# Residue replacements in a nanobody against a Micrococcales ABM domain-containing protein

The target was an ABM domain-containing protein from Micrococcales, possibly a single domain of it: MKLQILNQTPHATGDNLSSLRKVSHTMIRTILTLQVAPERVRALLGFYETEKILQKSIDMSGAVAGEFAVSTDGSGTILVTALWPDRAAYDAWLANEFRAESNGRMAALLEDDAVGVGQSFEILHEVFGA

The starting nanobody (VHH) was: QVQLQESGGGLVQAGGSLRLSCAASGNISSILAMGWYRQAPGKEREFVAGIAGEATGYADSVKGRFTISRDNAKNTVYLQMNSLKPEDTAVYYCAAEPRNRFKNYWGQGTQVTVSS

Computed backbone of the complex, before any changes:
Amino acid sequence: MKLQILNQTPHATGDNLSSLRKVSHTMIRTILTLQVAPERVRALLGFYETEKILQKSIDMSGAVAGEFAVSTDGSGTILVTALWPDRAAYDAWLANEFRAESNGRMAALLEDDAVGVGQSFEILHEVFGA
Amino acid sequence: QVQLQESGGGLVQAGGSLRLSCAASGNISSILAMGWYRQAPGKEREFVAGIAGEATGYADSVKGRFTISRDNAKNTVYLQMNSLKPEDTAVYYCAAEPRNRFKNYWGQGTQVTVSS
């Protein structure tokens, strides 16, 4: 583990080392928190699976990974998470046509003003298991 | 909440250009993305273009002809429509996607009519 990890292999440019500091990437974690009735969780999961929303965020916009999870407390709270190489990849997903159209169909499926809260985070520290 | 005001629609000959504007006001800090949709008579509303940060996306039918842009100082999104075709005739709606609910905010719509 290194405190000053650069997420890019430097290429020989001939300029100077200070330009390399500007090519580092901070990965982004996004979290969409959804509250649905517990009995609707399977239908919403089915929608994500049928539309392949998470896989398409990877294929079309360069997401690294994504998860659809439900709270173990039975409340119907759902987390949809994704990992992105940078903010630009996430913004490309937010502007994506398929996302916009599938999001509209999801909203119609839910038929309410229920709060779906989207947040993004810069990942500043990571540790991985063996 | 958020109000969206479209302008710039009208009648134009095929091959011509129009520029649509959408000014956002109200609680605009809560907006995640903005974009344009259109609806022709008897058809479903369809996505045209979207912008989030500096990223843009387009429906296949308009790629290369339409350009979405944003003036953050004015909280205004533009749709430059070039090489217009009769099939581009529709009511064009500005949309804003909030971070804290599923449903978009919608403008009132502006008519674009492309004559052959």

Numbering runs sequentially along each chain, not by an antibody scheme. Both chains have a Leu32, a Glu97 and an Arg99, so watch which one is meant. Every structure and outcome here reflects a prediction model's reading of the interface, not a laboratory measurement.

The site combined a mostly helical stretch of the target, from Tyr90 to Ala107, with nearby loop and strand residues, including Leu34, Leu110 and Ala114 to Gly118. In the starting model, binder Leu32 (CDR1) lay against target Leu94, while binder Ala52 and Ala55 (CDR2) together covered target Asp91, Ala92 and Leu94. The binder's framework Phe47 rested on target Glu97, Ala100 and Glu101, and binder Asp60 sat near the like charge of that same Glu97.

In CDR3, binder Glu97 formed a salt bridge with target Arg99, and binder Arg99 made a backbone hydrogen bond with target Gly118. Binder Phe102 occupied a hydrophobic patch around target Leu34, Met106 and Leu110.

## Trial 1: Glu97 to Gln

Replacing binder Glu97 with Gln in CDR3 was predicted to diminish binding. The glutamate had paired with target Arg99, and the variant could not be placed reliably on the target. Glutamine has nearly the same shape but no charge, which suggests that the charge itself mattered. The starting sequence remained the working design.

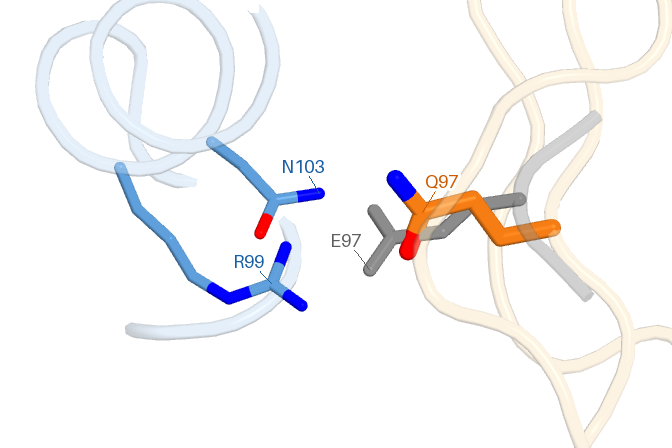
Glu97 to Gln laid onto the earlier pose, with the old side chain in gray, the new one in orange, and target Arg99 and Asn103 in blue. The close-ups each come from a single predicted structure, whose polar contacts are dashed; the description keeps to bonds found in a majority of the models.

## Trial 2: Ile51 to Thr

With binder Ile51 changed to Thr in CDR2, the modelled interaction got weaker. Isoleucine had only grazed target Ala95, yet the variant had no dependable binding position, so the contacts do not explain the result. A smaller, more polar residue may have given CDR2 less internal support. Ile51 was kept.

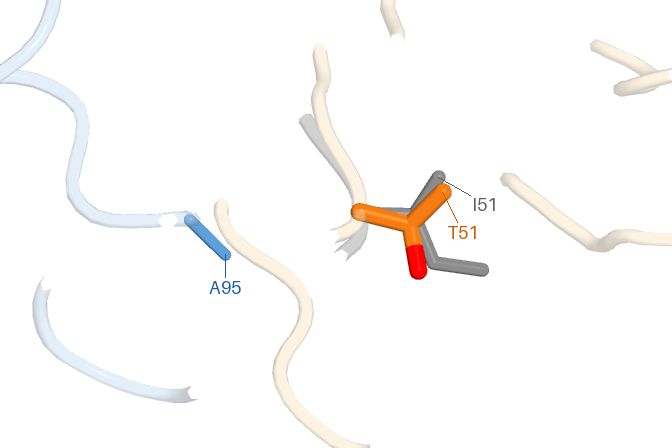
Ile51 to Thr superimposed on the earlier pose, beside target Ala95.

## Trial 3: Gly57 to Tyr

Changing binder Gly57 to Tyr in CDR2 was predicted to boost binding. Glycine had scarcely reached target Ala95, whereas tyrosine lay across target Ala95, Asn96 and Glu97. Binder Ala33 also came into contact with target Leu94. The broad ring probably covered surface that glycine, with no side chain, had left open. Tyr57 entered the working design.

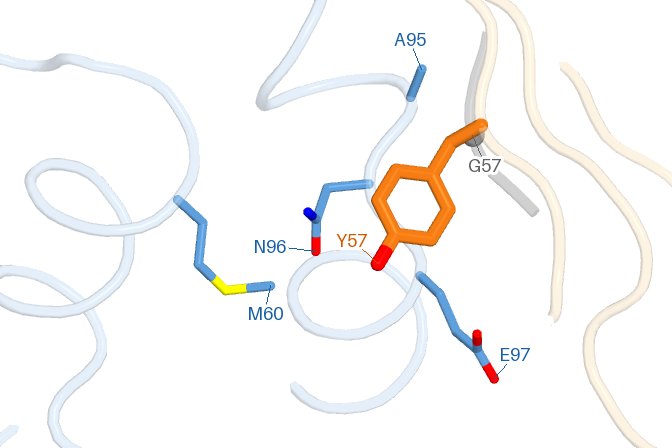
Gly57 to Tyr, with target Met60, Ala95, Asn96 and Glu97.

## Trial 4: Tyr57 to Arg and Ala59 to Leu

The binder's CDR2 replacements Tyr57 to Arg and Ala59 to Leu together greatly reduced predicted binding. Tyr57 had covered target Ala95 to Glu97, and Ala59 had lightly touched target Glu97. No trustworthy arrangement emerged for the variant. Flexible arginine may have been a poor substitute for a flat ring, or leucine may have been too bulky, but the trial could not separate these effects. Neither was kept.

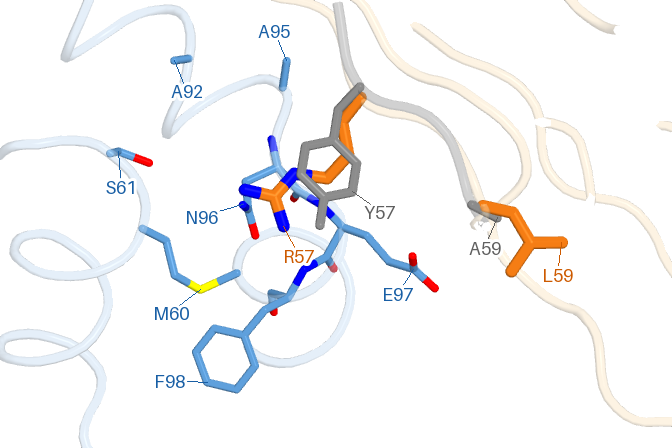
Tyr57 to Arg and Ala59 to Leu laid onto the earlier pose, with target residues including Ala95, Asn96, Glu97 and Phe98.

## Trial 5: Arg99 to Lys

Binder Arg99 to Lys, in CDR3, left predicted binding essentially unchanged. Both residues made the same hydrogen bond with target Gly118. That bond joined backbone to backbone, which probably explains why another long, positive side chain served equally well. The working design retained Arg99.

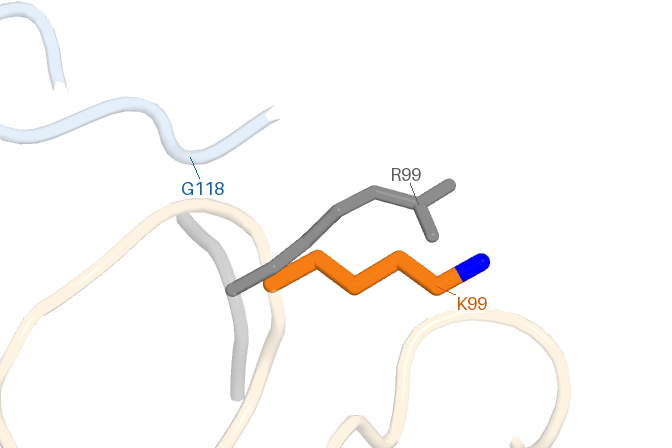
Arg99 to Lys, next to target Gly118.

## Trial 6: Tyr57 to Ser and Arg99 to Phe

Combining binder Tyr57 to Ser in CDR2 with Arg99 to Phe in CDR3 was predicted to be very harmful. The old residues had engaged target Ala95 to Glu97 and target Gly118, respectively, while the variant's placement was too uncertain to read contacts from. Serine is too small to cover what a tyrosine covers, and phenylalanine could have altered how CDR3 presented its backbone. Either or both might have been responsible, and the pair was dropped.

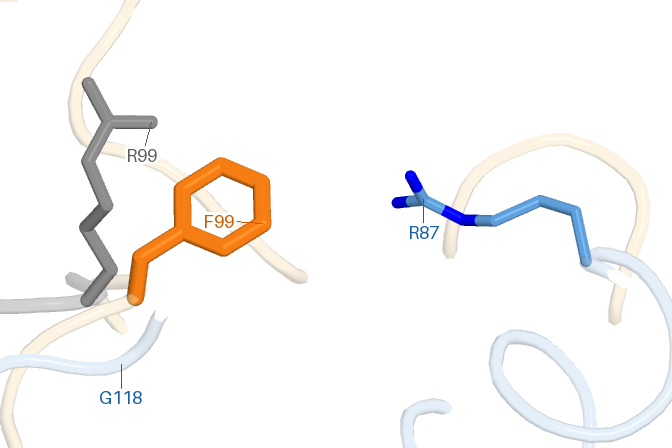
Arg99 to Phe overlaid on the earlier pose, with target Arg87 and Gly118.

## Trial 7: Ile51 to Leu and Phe102 to Tyr

A binder carrying Ile51 to Leu in CDR2 and Phe102 to Tyr in CDR3 was far inferior by the score. Ile51 had made only marginal contact with target Ala95. Phe102 had nestled among target Leu34, Met106, Ala107, Leu110 and Ala114, with a backbone hydrogen bond to target Asn103.

The variant found no convincing fit. Burying tyrosine's hydroxyl among nonpolar groups could be costly, but position 51 had already proved sensitive, so the loss could not be assigned to tyrosine alone. Both replacements were discarded.

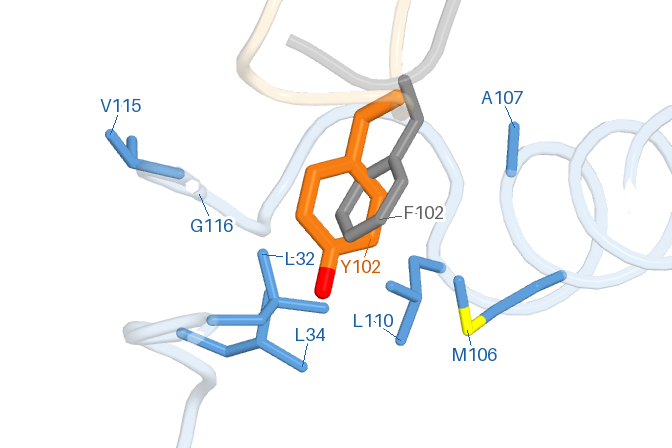
Phe102 to Tyr laid onto the earlier pose, among target residues including Leu34, Met106, Ala107 and Leu110.

## Trial 8: Ala59 to Thr

When binder Ala59 in CDR2 became Thr, the modelled interaction got much stronger. A glancing contact with target Glu97 turned into a hydrogen bond. Threonine offers a hydroxyl donor with little extra bulk, which plausibly suited the carboxylate. The leucine tried here earlier had no such group. Thr59 joined Tyr57 in the working design.

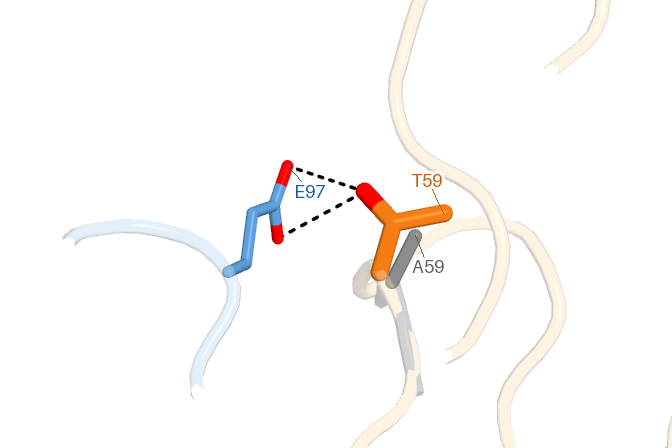
Ala59 to Thr, beside target Glu97.

## Trial 9: Phe102 to Thr

Binder Phe102 to Thr, in CDR3, was predicted to diminish binding sharply. The ring had pressed against target Leu34, Met106, Ala107 and Leu110, and without it the complex was poorly defined. A short, polar side chain probably left much of this hydrophobic patch unfilled. As a lone replacement, it showed that the prediction depended on Phe102, which stayed.

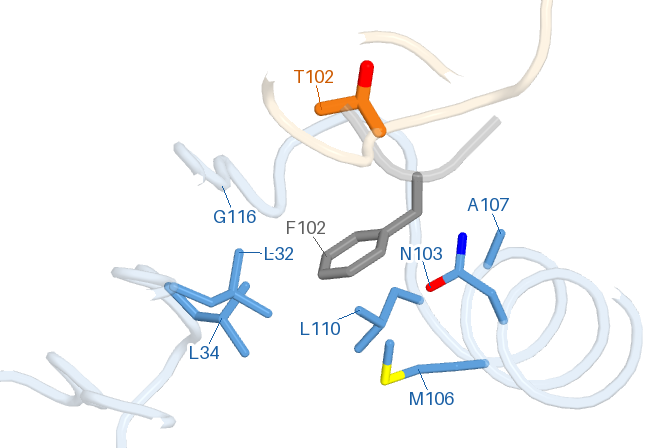
Phe102 to Thr superimposed on the earlier pose, with target residues including Leu34, Asn103, Met106 and Leu110.

## Trial 10: Tyr57 to Gly

Returning binder Tyr57 to Gly greatly reduced predicted binding. This removed the CDR2 ring that had rested on target Ala95, Asn96 and Glu97, and no reliable binding position remained. Glycine had allowed a modelled complex in the starting design, so the contacts do not fully explain the size of the drop. Still, Thr59 evidently did not make the ring dispensable, and Tyr57 was retained.

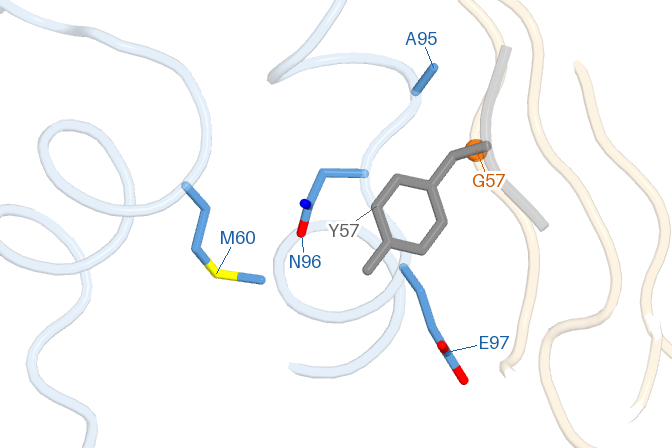
Tyr57 to Gly, with target Met60, Ala95, Asn96 and Glu97.

## Trial 11: Leu32 to Phe

Replacing binder Leu32 with Phe in CDR1 made the modelled interaction much weaker. The leucine had sat against target Leu94, while the phenylalanine variant could not be docked with any certainty. Both side chains are hydrophobic, so shape was the likelier problem: a larger, rigid ring may not have fitted the space. Leu32 stayed.

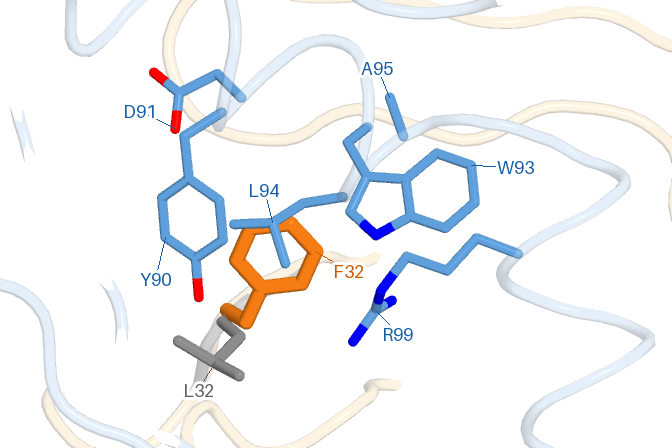
Leu32 to Phe overlaid on the earlier pose, with target residues including Tyr90, Asp91, Leu94 and Arg99.

## Trial 12: Ala33 to Val and Tyr58 to His

Together, binder Ala33 to Val in CDR1 and Tyr58 to His in CDR2 improved predicted binding. Valine contacted target Leu94, as alanine had, and its extra methyl groups may have made the fit snugger. Tyr58 had only brushed target Glu97, and histidine had no consistent contact with the target, though it could have acted indirectly. Neither replacement was tested alone, so the credit belongs to the pair. Both entered the working design.

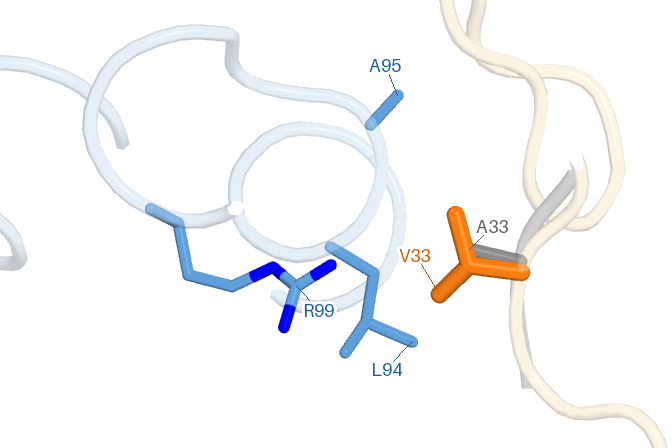
Ala33 to Val, with target Leu94, Ala95 and Arg99.

## Trial 13: Asn100 to Tyr

Binder Asn100 to Tyr, in CDR3, was predicted to be harmless but brought no clear gain. Asparagine had skimmed target Gly116, and tyrosine merely skimmed target Gly116 and Val117. The larger side chain apparently found little to settle against. The working design kept Asn100.

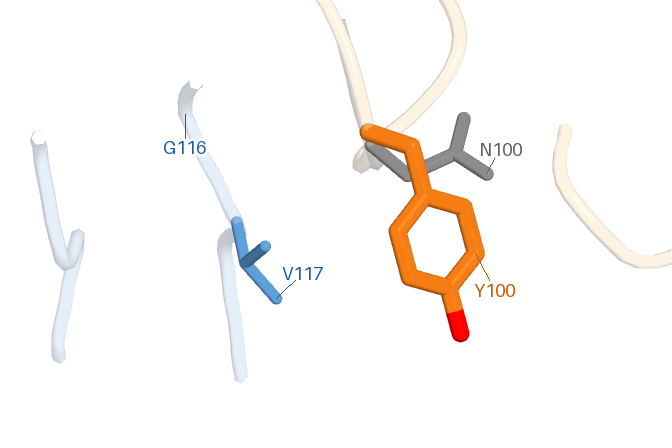
Asn100 to Tyr, near target Gly116 and Val117.

## Trial 14: Ala55 to Gly

Predicted binding was about the same after binder Ala55 in CDR2 became Gly. Alanine's packing against target Asp91 and Ala92 gave way to faint contact with those residues and target Ala95. Binder Ala52 lost its contact with target Asp91, and binder Glu97 lost a hydrogen bond that it had by then formed with target Asn103. Meanwhile, binder Glu54 gained a backbone hydrogen bond to target Asp91, which may have offset the losses. The replacement was not carried forward.

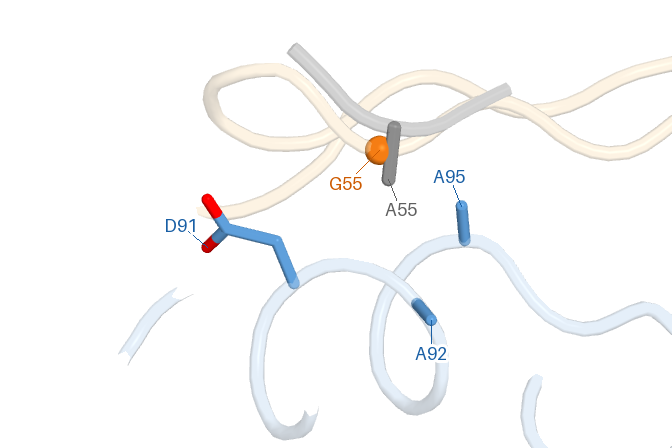
Ala55 to Gly, with target Asp91, Ala92 and Ala95.

## Trial 15: Asn100 to Ser

Binder Asn100 to Ser, in CDR3, was neither superior nor inferior by the score. Like asparagine, serine only just reached target Gly116. Binder Arg101 gained packing against target Leu32, but the hydrogen bond from binder Glu97 to target Asn103 disappeared, as did a salt bridge between binder Lys103 and target Asp112. Those contacts were apparently either minor or compensated for. Asn100 again stayed.

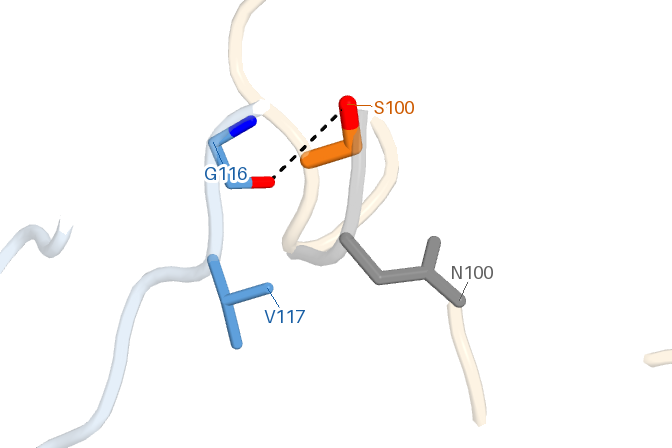
Asn100 to Ser, near target Gly116 and Val117.

## Trial 16: Glu97 to Phe

Changing binder Glu97 to Phe in CDR3 was predicted to be severely harmful. Glutamate had made a salt bridge with target Arg99 and a hydrogen bond with target Asn103. A phenyl ring can form neither, and the variant had no well-supported position on the target. Together with the glutamine result, this pointed to a need for negative charge here. Glu97 was kept.

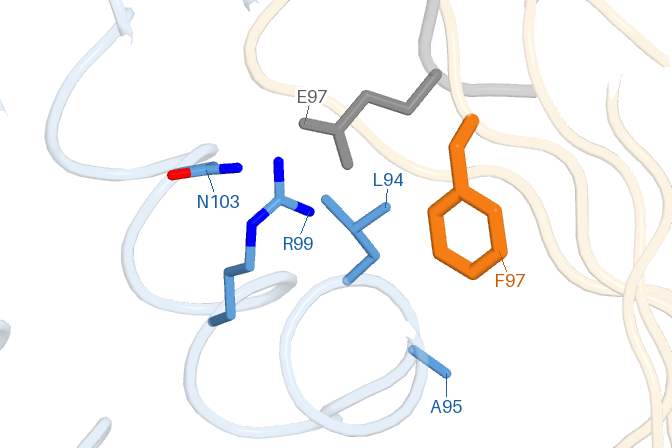
Glu97 to Phe laid onto the earlier pose, with target Leu94, Ala95, Arg99 and Asn103.

## The resulting design

The best design carried Ala33 to Val, Gly57 to Tyr, Tyr58 to His and Ala59 to Thr. Its predicted binding was greatly improved over the start, and its interface was modelled with confidence.

Its sequence was: QVQLQESGGGLVQAGGSLRLSCAASGNISSILVMGWYRQAPGKEREFVAGIAGEATYHTDSVKGRFTISRDNAKNTVYLQMNSLKPEDTAVYYCAAEPRNRFKNYWGQGTQVTVSS

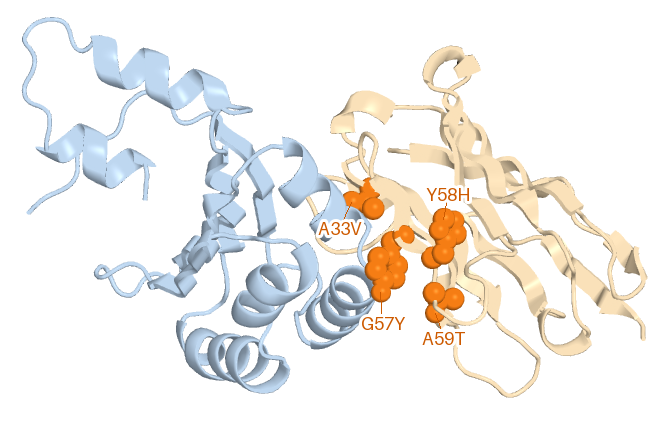
The whole final complex, with the target in pale blue, the binder in pale orange and the side chains that differ from the start as orange spheres.

## What this target wants from a binder

The predictions favored Phe at binder position 102, filling the target's hydrophobic patch around Leu34, Met106 and Leu110, and a negatively charged Glu at binder position 97, facing target Arg99. In CDR2, they favored an aromatic Tyr57 over target Ala95 to Glu97 and a small hydrogen-bond donor, Thr59, beside target Glu97. Target Leu94 was best served by the binder's aliphatic Leu32 and Val33, although valine was tested only alongside His58.

Binder Phe47 and Ala52 added packing, and binder Lys103 paired with target Asp112, but none of these was varied. There was some freedom elsewhere in the binder: Gly at 55, Lys at 99, and Tyr or Ser at 100 made little predicted difference.

The predictions argued against removing the binder's charge at 97, losing its rings at 57 or 102, enlarging Leu32 to Phe, or replacing Ile51 with Thr, even though that isoleucine hardly met the target.